The starting design, a 94-residue minibinder, lay against an AAA domain-containing protein from Clostridia mainly through its third helix, with help from its second helix and the loop before it.

Target: MKKNLKIAVVGNCAAGKTTLVKGLNERGYLKAYNVPQEHSVVKKLWQRYNPDILIYLQCSLEVAKRRRPTISWGEERLIQQRSKLEDAFLNKDIFIDTDNLSIEEVLEIAIKGIERIDKNDNS

Starting binder: LLDLLARLRRRPYPPGVYSPDNLLNLFEYLLREGADSEARVARSRRKVRRYARYYASRPGAGEIREFLRQAQEALSSPASLEAVRARYLRRVAQ

The two are predicted to dock like this:
Amino acid sequence: MKKNLKIAVVGNCAAGKTTLVKGLNERGYLKAYNVPQEHSVVKKLWQRYNPDILIYLQCSLEVAKRRRPTISWGEERLIQQRSKLEDAFLNKDIFIDTDNLSIEEVLEIAIKGIERIDKNDNS
Amino acid sequence: LLDLLARLRRRPYPPGVYSPDNLLNLFEYLLREGADSEARVARSRRKVRRYARYYASRPGAGEIREFLRQAQEALSSPASLEAVRARYLRRVAQ
Repeated sequence: MKKNLKIAVVGNCAAGKTTLVKGLNERGYLKAYNVPQEHSVVKKLWQRYNPDILIYLQCSLEVAKRRRPTISWGEERLIQQRSKLEDAFLNKDIFIDTDNLSIEEVLEIAIKGIERIDKNDNS
Repeated sequence: LLDLLARLRRRPYPPGVYSPDNLLNLFEYLLREGADSEARVARSRRKVRRYARYYASRPGAGEIREFLRQAQEALSSPASLEAVRARYLRRVAQ
């Protein structure tokens, strides 16, 4: 076990949160969590975990529908999701637009960002 | 502080973990919306400290370092933050 860092992952529906958390857990980041951000009355839910690092994942509507063909909602709902995520977006430490990235690429960008922050915090 | 924020905003920055855009967006949001808790202020101070450590020795980052120094002062007390926020709100009301 390499890291005791608390890592919160947020993002719009189908942006890849669950997959990234799974990959981070497999790499020894056992305190990586997917934070539900769709609850309308608790849009600052990520704060309750007091994370050391906040990762914000984003994808377009087109990519979301390709990843989850059962999505029936449109751009208005995506804007609403992002509005509920505004606080997290402004407080993120790592931002990844996943539209054109593989699962492995997203994981590598996340890990490199985590390592840069961890190194900087402990220098 | 507000003059430095405006000057730094005029330049494009590459995206990334320590991109000045992240810092400027967070700070302007804090001034516009206000701090809703001590936890929010504490997290903002941590982010400012992270960026200050990162930019401490980077060449060409003099204005970013000065912004970070003034941001740390603004976040040092509720009174400091409210004074800066009041000036910000008057400026945007024009």

Along helix 3, the binder's Arg43, Arg46, Lys47, Arg50 and Arg53 hydrogen-bonded to the target's backbone. At one end of the site, binder Val17 and Tyr18 met the target helix carrying Ile117 and Asn120; at the other, binder Tyr29 rested on target Leu90. Every structure described here, like every gain, loss or neutral result, was a computational estimate rather than a measurement.

Y29F, in helix 2, left the modelled interface about as good as before. Phenylalanine lay against target Leu90 just as tyrosine had, suggesting that the hydroxyl added little in this setting. The starting design remained the incumbent, the best so far and the parent of the next mutant.

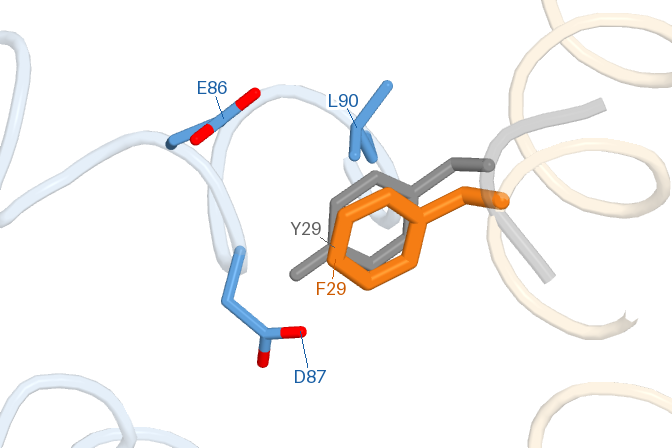
Y29F beside target Asp87 and Leu90, with the old side chain gray, the new one orange and target residues blue. Only one of the repeated predictions is pictured each time, with dashes for its possible hydrogen bonds; the text follows the consensus of the predictions, so the two can differ.

The loop mutation Y18A was predicted to weaken binding severely and was dropped. Tyrosine had both leaned on target Asn120 and hydrogen-bonded to it, whereas the alanine mutant could not be placed reliably. A methyl group was probably too small to stand in for the ring.

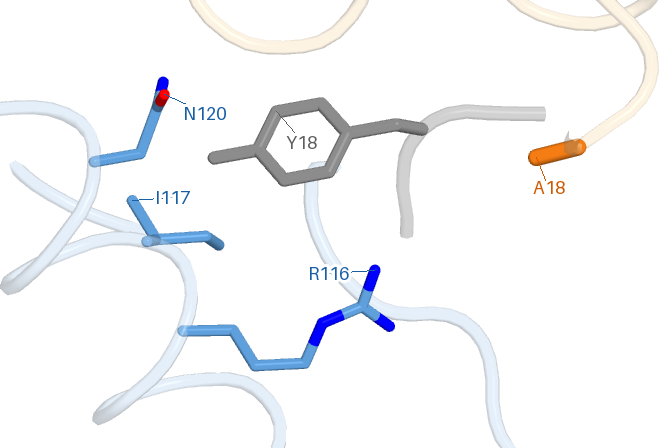
Y18A laid onto the earlier pose, near target Arg116, Ile117 and Asn120.

R43I, in helix 3, made little difference to predicted binding, so arginine stayed. Isoleucine gave up the hydrogen bond to the backbone of target Pro51 but still touched target Trp46 and also reached Gln47. Nonpolar contact may have made up for the lost polar one.

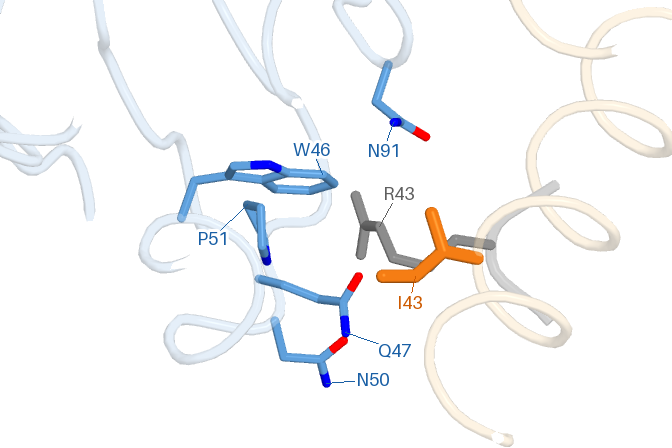
R43I among target Trp46, Gln47 and Pro51.

With K47W, a turn further along, the modelled interface deteriorated sharply, and the incumbent stood. Lysine had donated hydrogen bonds to the target backbone at Asn91 and Lys92; the mutant had no dependable binding geometry. A bulky, rigid indole presumably could not replace an amine on a slender, flexible chain.

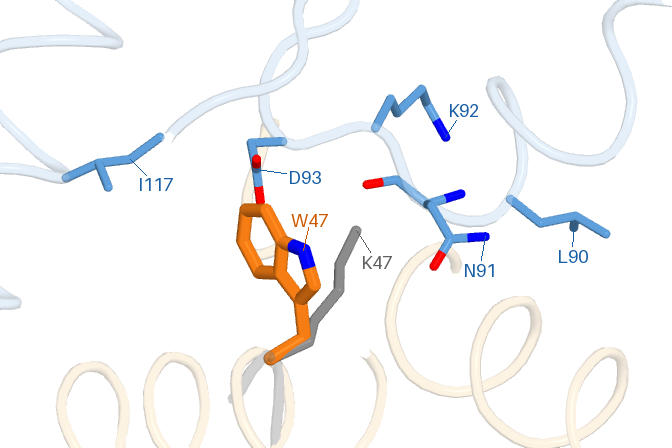
K47W superimposed on the earlier pose, by target Asn91, Lys92 and Asp93.

Y18F improved the modelled interface, and this mutant became the incumbent. The hydrogen bond to target Asn120 disappeared, but the ring stayed against that residue and now also met target Ile117, while binder Tyr54 settled onto Asn120. Taken with the alanine result, this suggested that the ring was what mattered, and that a less polar one better suited the neighbouring isoleucine.

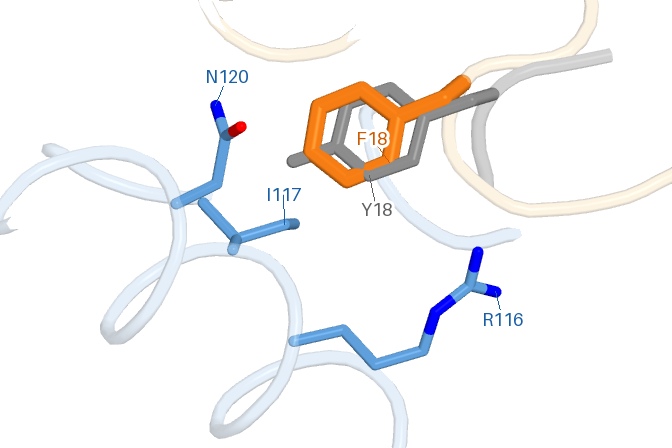
Y18F against target Ile117 and Asn120.

Predicted binding fell steeply with Y54Q, in helix 3, which was not kept. Tyrosine had hydrogen-bonded to target Arg116 and lain against Asn120, to which its backbone also bonded. Glutamine can form hydrogen bonds too, yet the mutant's placement was uncertain, so polarity alone seemed insufficient.

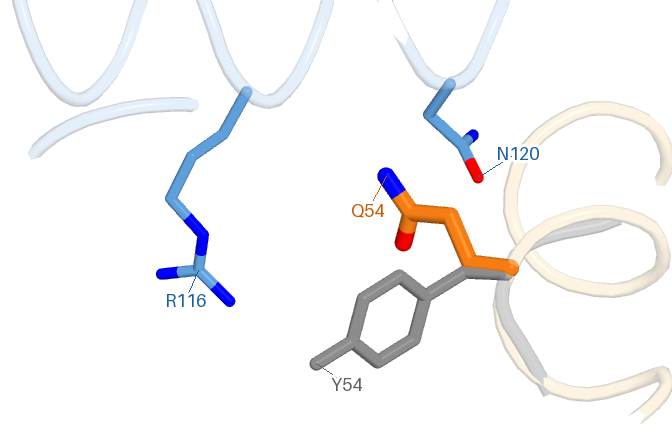
Y54Q overlaid on the earlier pose, with target Arg116 and Asn120.

Y54L was also predicted to weaken binding greatly, and tyrosine was retained. Leucine offered hydrophobic bulk but no side-chain partner for target Arg116, and again no trustworthy complex emerged. The position appeared to need tyrosine's reach, flat ring or hydroxyl, although these mutants did not separate the three.

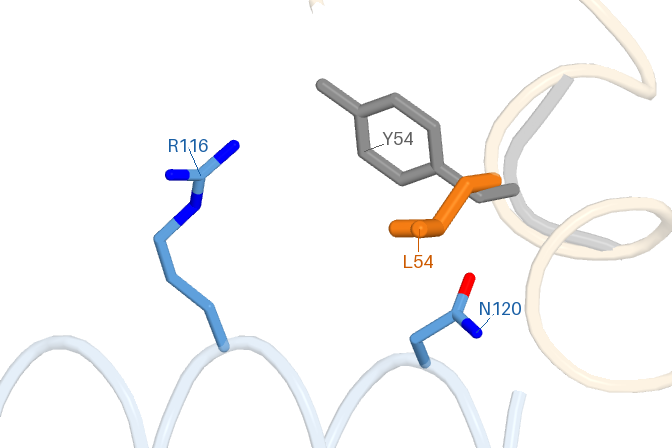
Y54L laid onto the earlier pose, next to target Arg116 and Asn120.

R40L, early in helix 3, improved the modelled interface greatly and was carried forward with Y18F. Arginine had formed a salt bridge with target Asp87, but sat close to the like charge of target Lys44. Leucine only grazed target Lys44, Trp46, Gln47 and Asn91.

Its neighbours adjusted: binder Tyr29 now touched and hydrogen-bonded to target Asp87, and binder Asn25 met target Leu90, although the links from binder Asp36 to target Lys44 and from binder Lys47 to target Lys92 were lost. The gain probably came from relieving repulsion and letting helix 2 sit closer, more than from leucine's own contacts.

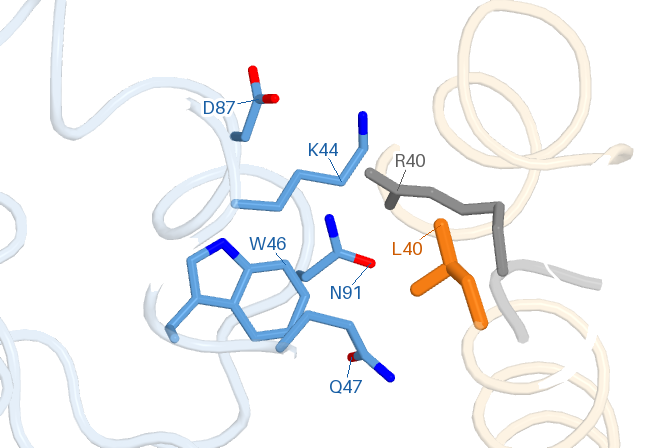
R40L with target Lys44, Gln47 and Asp87.

Next door, A39M caused a large deterioration in the modelled interface and was discarded. Alanine had only brushed target Gln47, whereas methionine pressed against it and binder Leu40 made fuller contact too. Binder Arg50, however, lost its hydrogen bond to the backbone of target Asp52. The longer side chain may have shifted the helix, but the contacts hardly explained so large a loss.

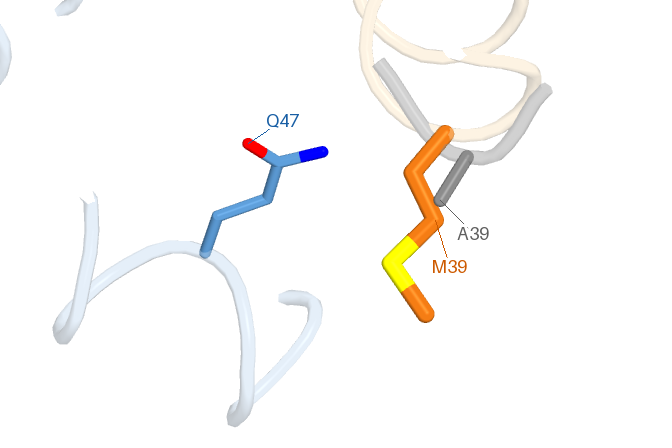
A39M alongside target Gln47.

S37D, in the loop before helix 3, was essentially neutral for predicted binding and was not adopted. Serine had no consistent partner, and aspartate formed a salt bridge with target Lys44. Such pairs often yield little on a loop, perhaps because lost hydration and mobility offset the attraction.

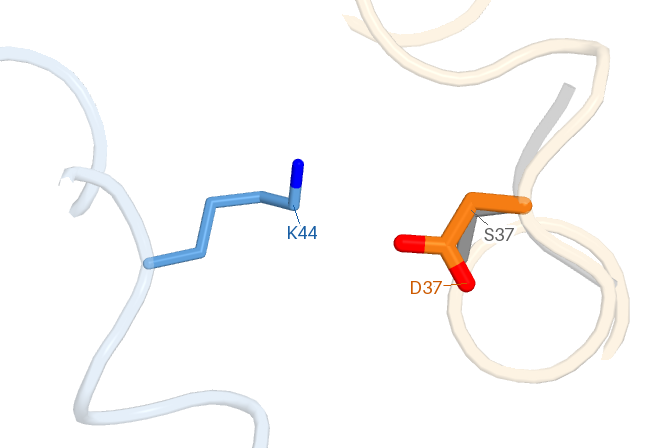
S37D near target Lys44.

The modelled interface deteriorated badly with the loop mutation V17A, leaving the incumbent in place. Alanine still touched target Ile117, as valine had, so the list of partners did not account for the result. Most likely the branched valine covered that hydrophobic surface more completely.

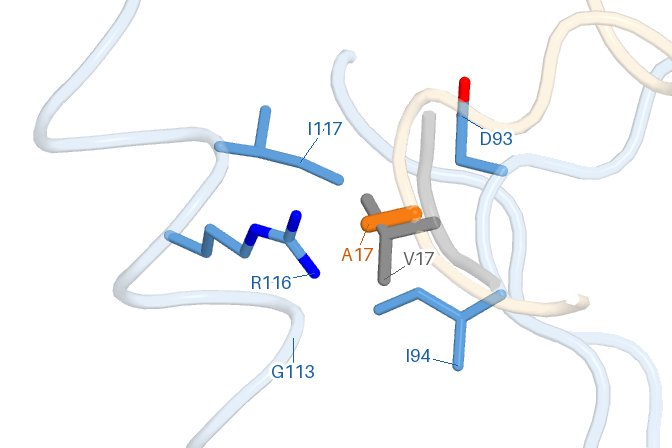
V17A facing target Ile94, Gly113 and Ile117.

V17D was predicted to weaken binding by a wide margin as well, and valine stayed. Aspartate exchanged the contact with target Ile117 for a salt bridge to target Arg116, which in turn lost its hydrogen bond to binder Tyr54. A new charge pair was apparently poor compensation for nonpolar bulk.

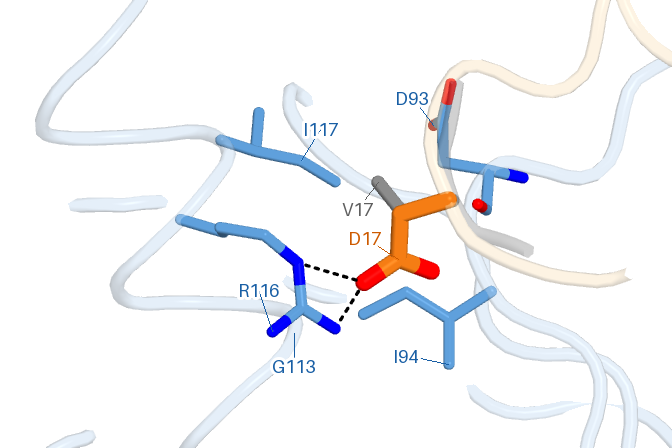
V17D with target Asp93, Arg116 and Ile117.

The charge reversal R43E made the modelled interface far worse and was rejected. In the incumbent, arginine lay on target Trp46, bonded to the backbone of Pro51 and Asn91, and paired with Asp93. The glutamate mutant found no convincing fit. Since isoleucine had been tolerated in the starting design, the likely trouble was a negative charge facing carbonyl oxygens and a carboxylate, beyond simply losing arginine.

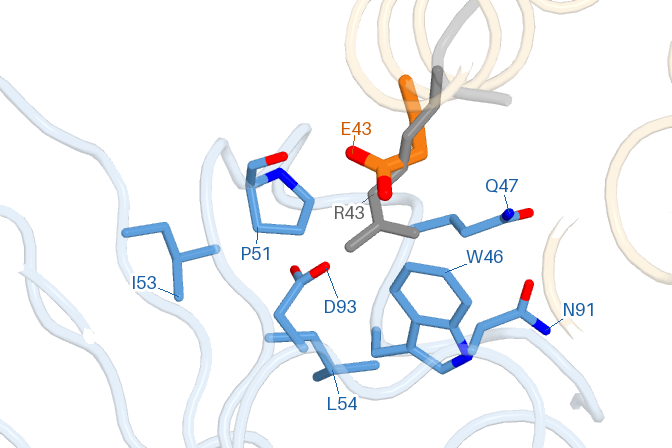
R43E superimposed on the earlier pose, among target Trp46, Pro51, Asn91 and Asp93.

In helix 2, N25R brought a large drop in predicted binding and was set aside. Asparagine had rested on target Leu90, which arginine scarcely reached. Some contacts formed elsewhere, but binder Tyr29 left target Asn91 and binder Arg43 lost its salt bridge to target Asp93, suggesting that the long, charged side chain disturbed how both helices sat.

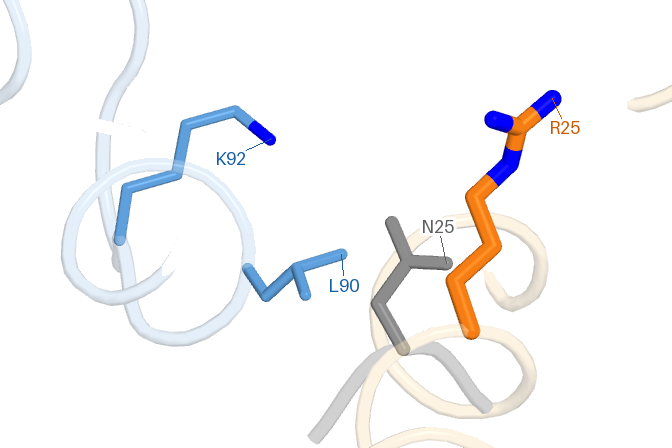
N25R beside target Leu90 and Lys92.

R53K, late in helix 3, had no appreciable effect on the modelled interface, and the incumbent was kept. Arginine had hydrogen-bonded to the target backbone at Asn120 and Asp121; lysine did so at Asp121 and Ser123. Either flexible cation seemed able to find carbonyls at the end of the target chain.

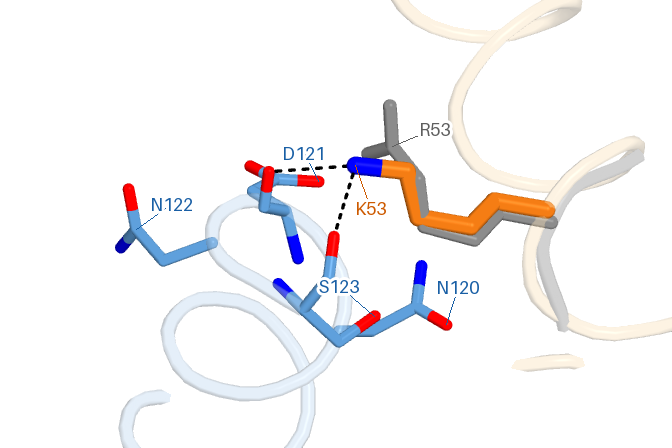
R53K by target Asn120, Asp121 and Ser123.

L26S, in helix 2, was predicted to strengthen binding and gave a new incumbent. The main-chain hydrogen bond to target Leu90 survived, and serine added contact with target Asn91. Binder Leu40 also closed onto target Gln47, and binder Lys47 regained its bond to the backbone of target Lys92. A smaller, polar side chain may have allowed a snugger fit against this stretch of the target.

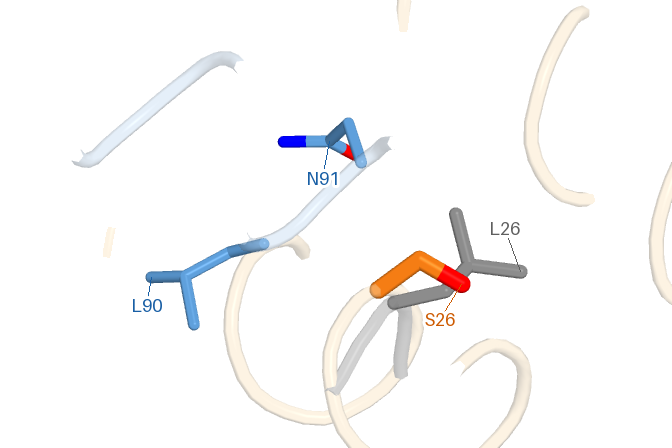
L26S next to target Leu90 and Asn91.

That mutant, combining Y18F, L26S and R40L, was the best overall, with a confidently modelled interface and predicted binding far stronger than at the start.

Final binder: LLDLLARLRRRPYPPGVFSPDNLLNSFEYLLREGADSEALVARSRRKVRRYARYYASRPGAGEIREFLRQAQEALSSPASLEAVRARYLRRVAQ

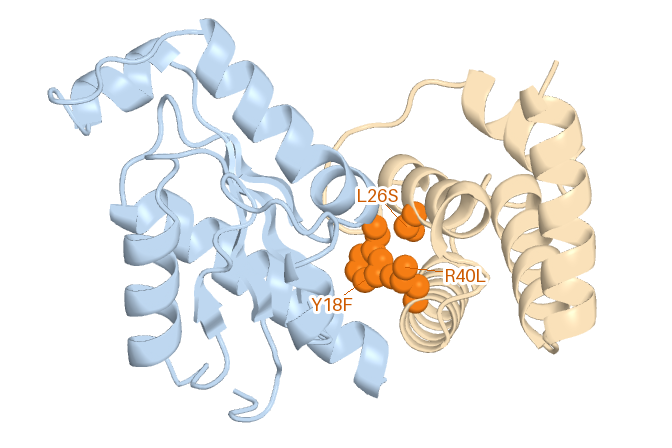
The final complex, with the target pale blue, the binder pale orange and the side chains that differ from the start as orange spheres.

Against the target helix bearing Arg116, Ile117 and Asn120, the predictions favored a branched nonpolar valine at binder position 17, an aromatic ring at 18, preferably phenylalanine, and tyrosine at 54. In the middle of the site they favored long, positive side chains, with binder Arg43, Lys47 and the unvaried Arg50 addressing backbone carbonyls and target Asp93. Binder position 43 tolerated isoleucine in the starting design, and 53 accepted lysine. Near target Lys44, Leu90 and Asn91, the preference was for uncharged leucine at binder position 40, asparagine at 25 and small serine at 26, with an aromatic ring at 29 lying across the surface.

The predictions argued against shrinking binder residues 17 or 18, putting an acid at 17 or 43, replacing Tyr54 with glutamine or leucine, adding bulk at 25, 39 or 47, and placing a positive charge beside target Lys44. On this target they rewarded close fit and compatible charge more than an added salt bridge.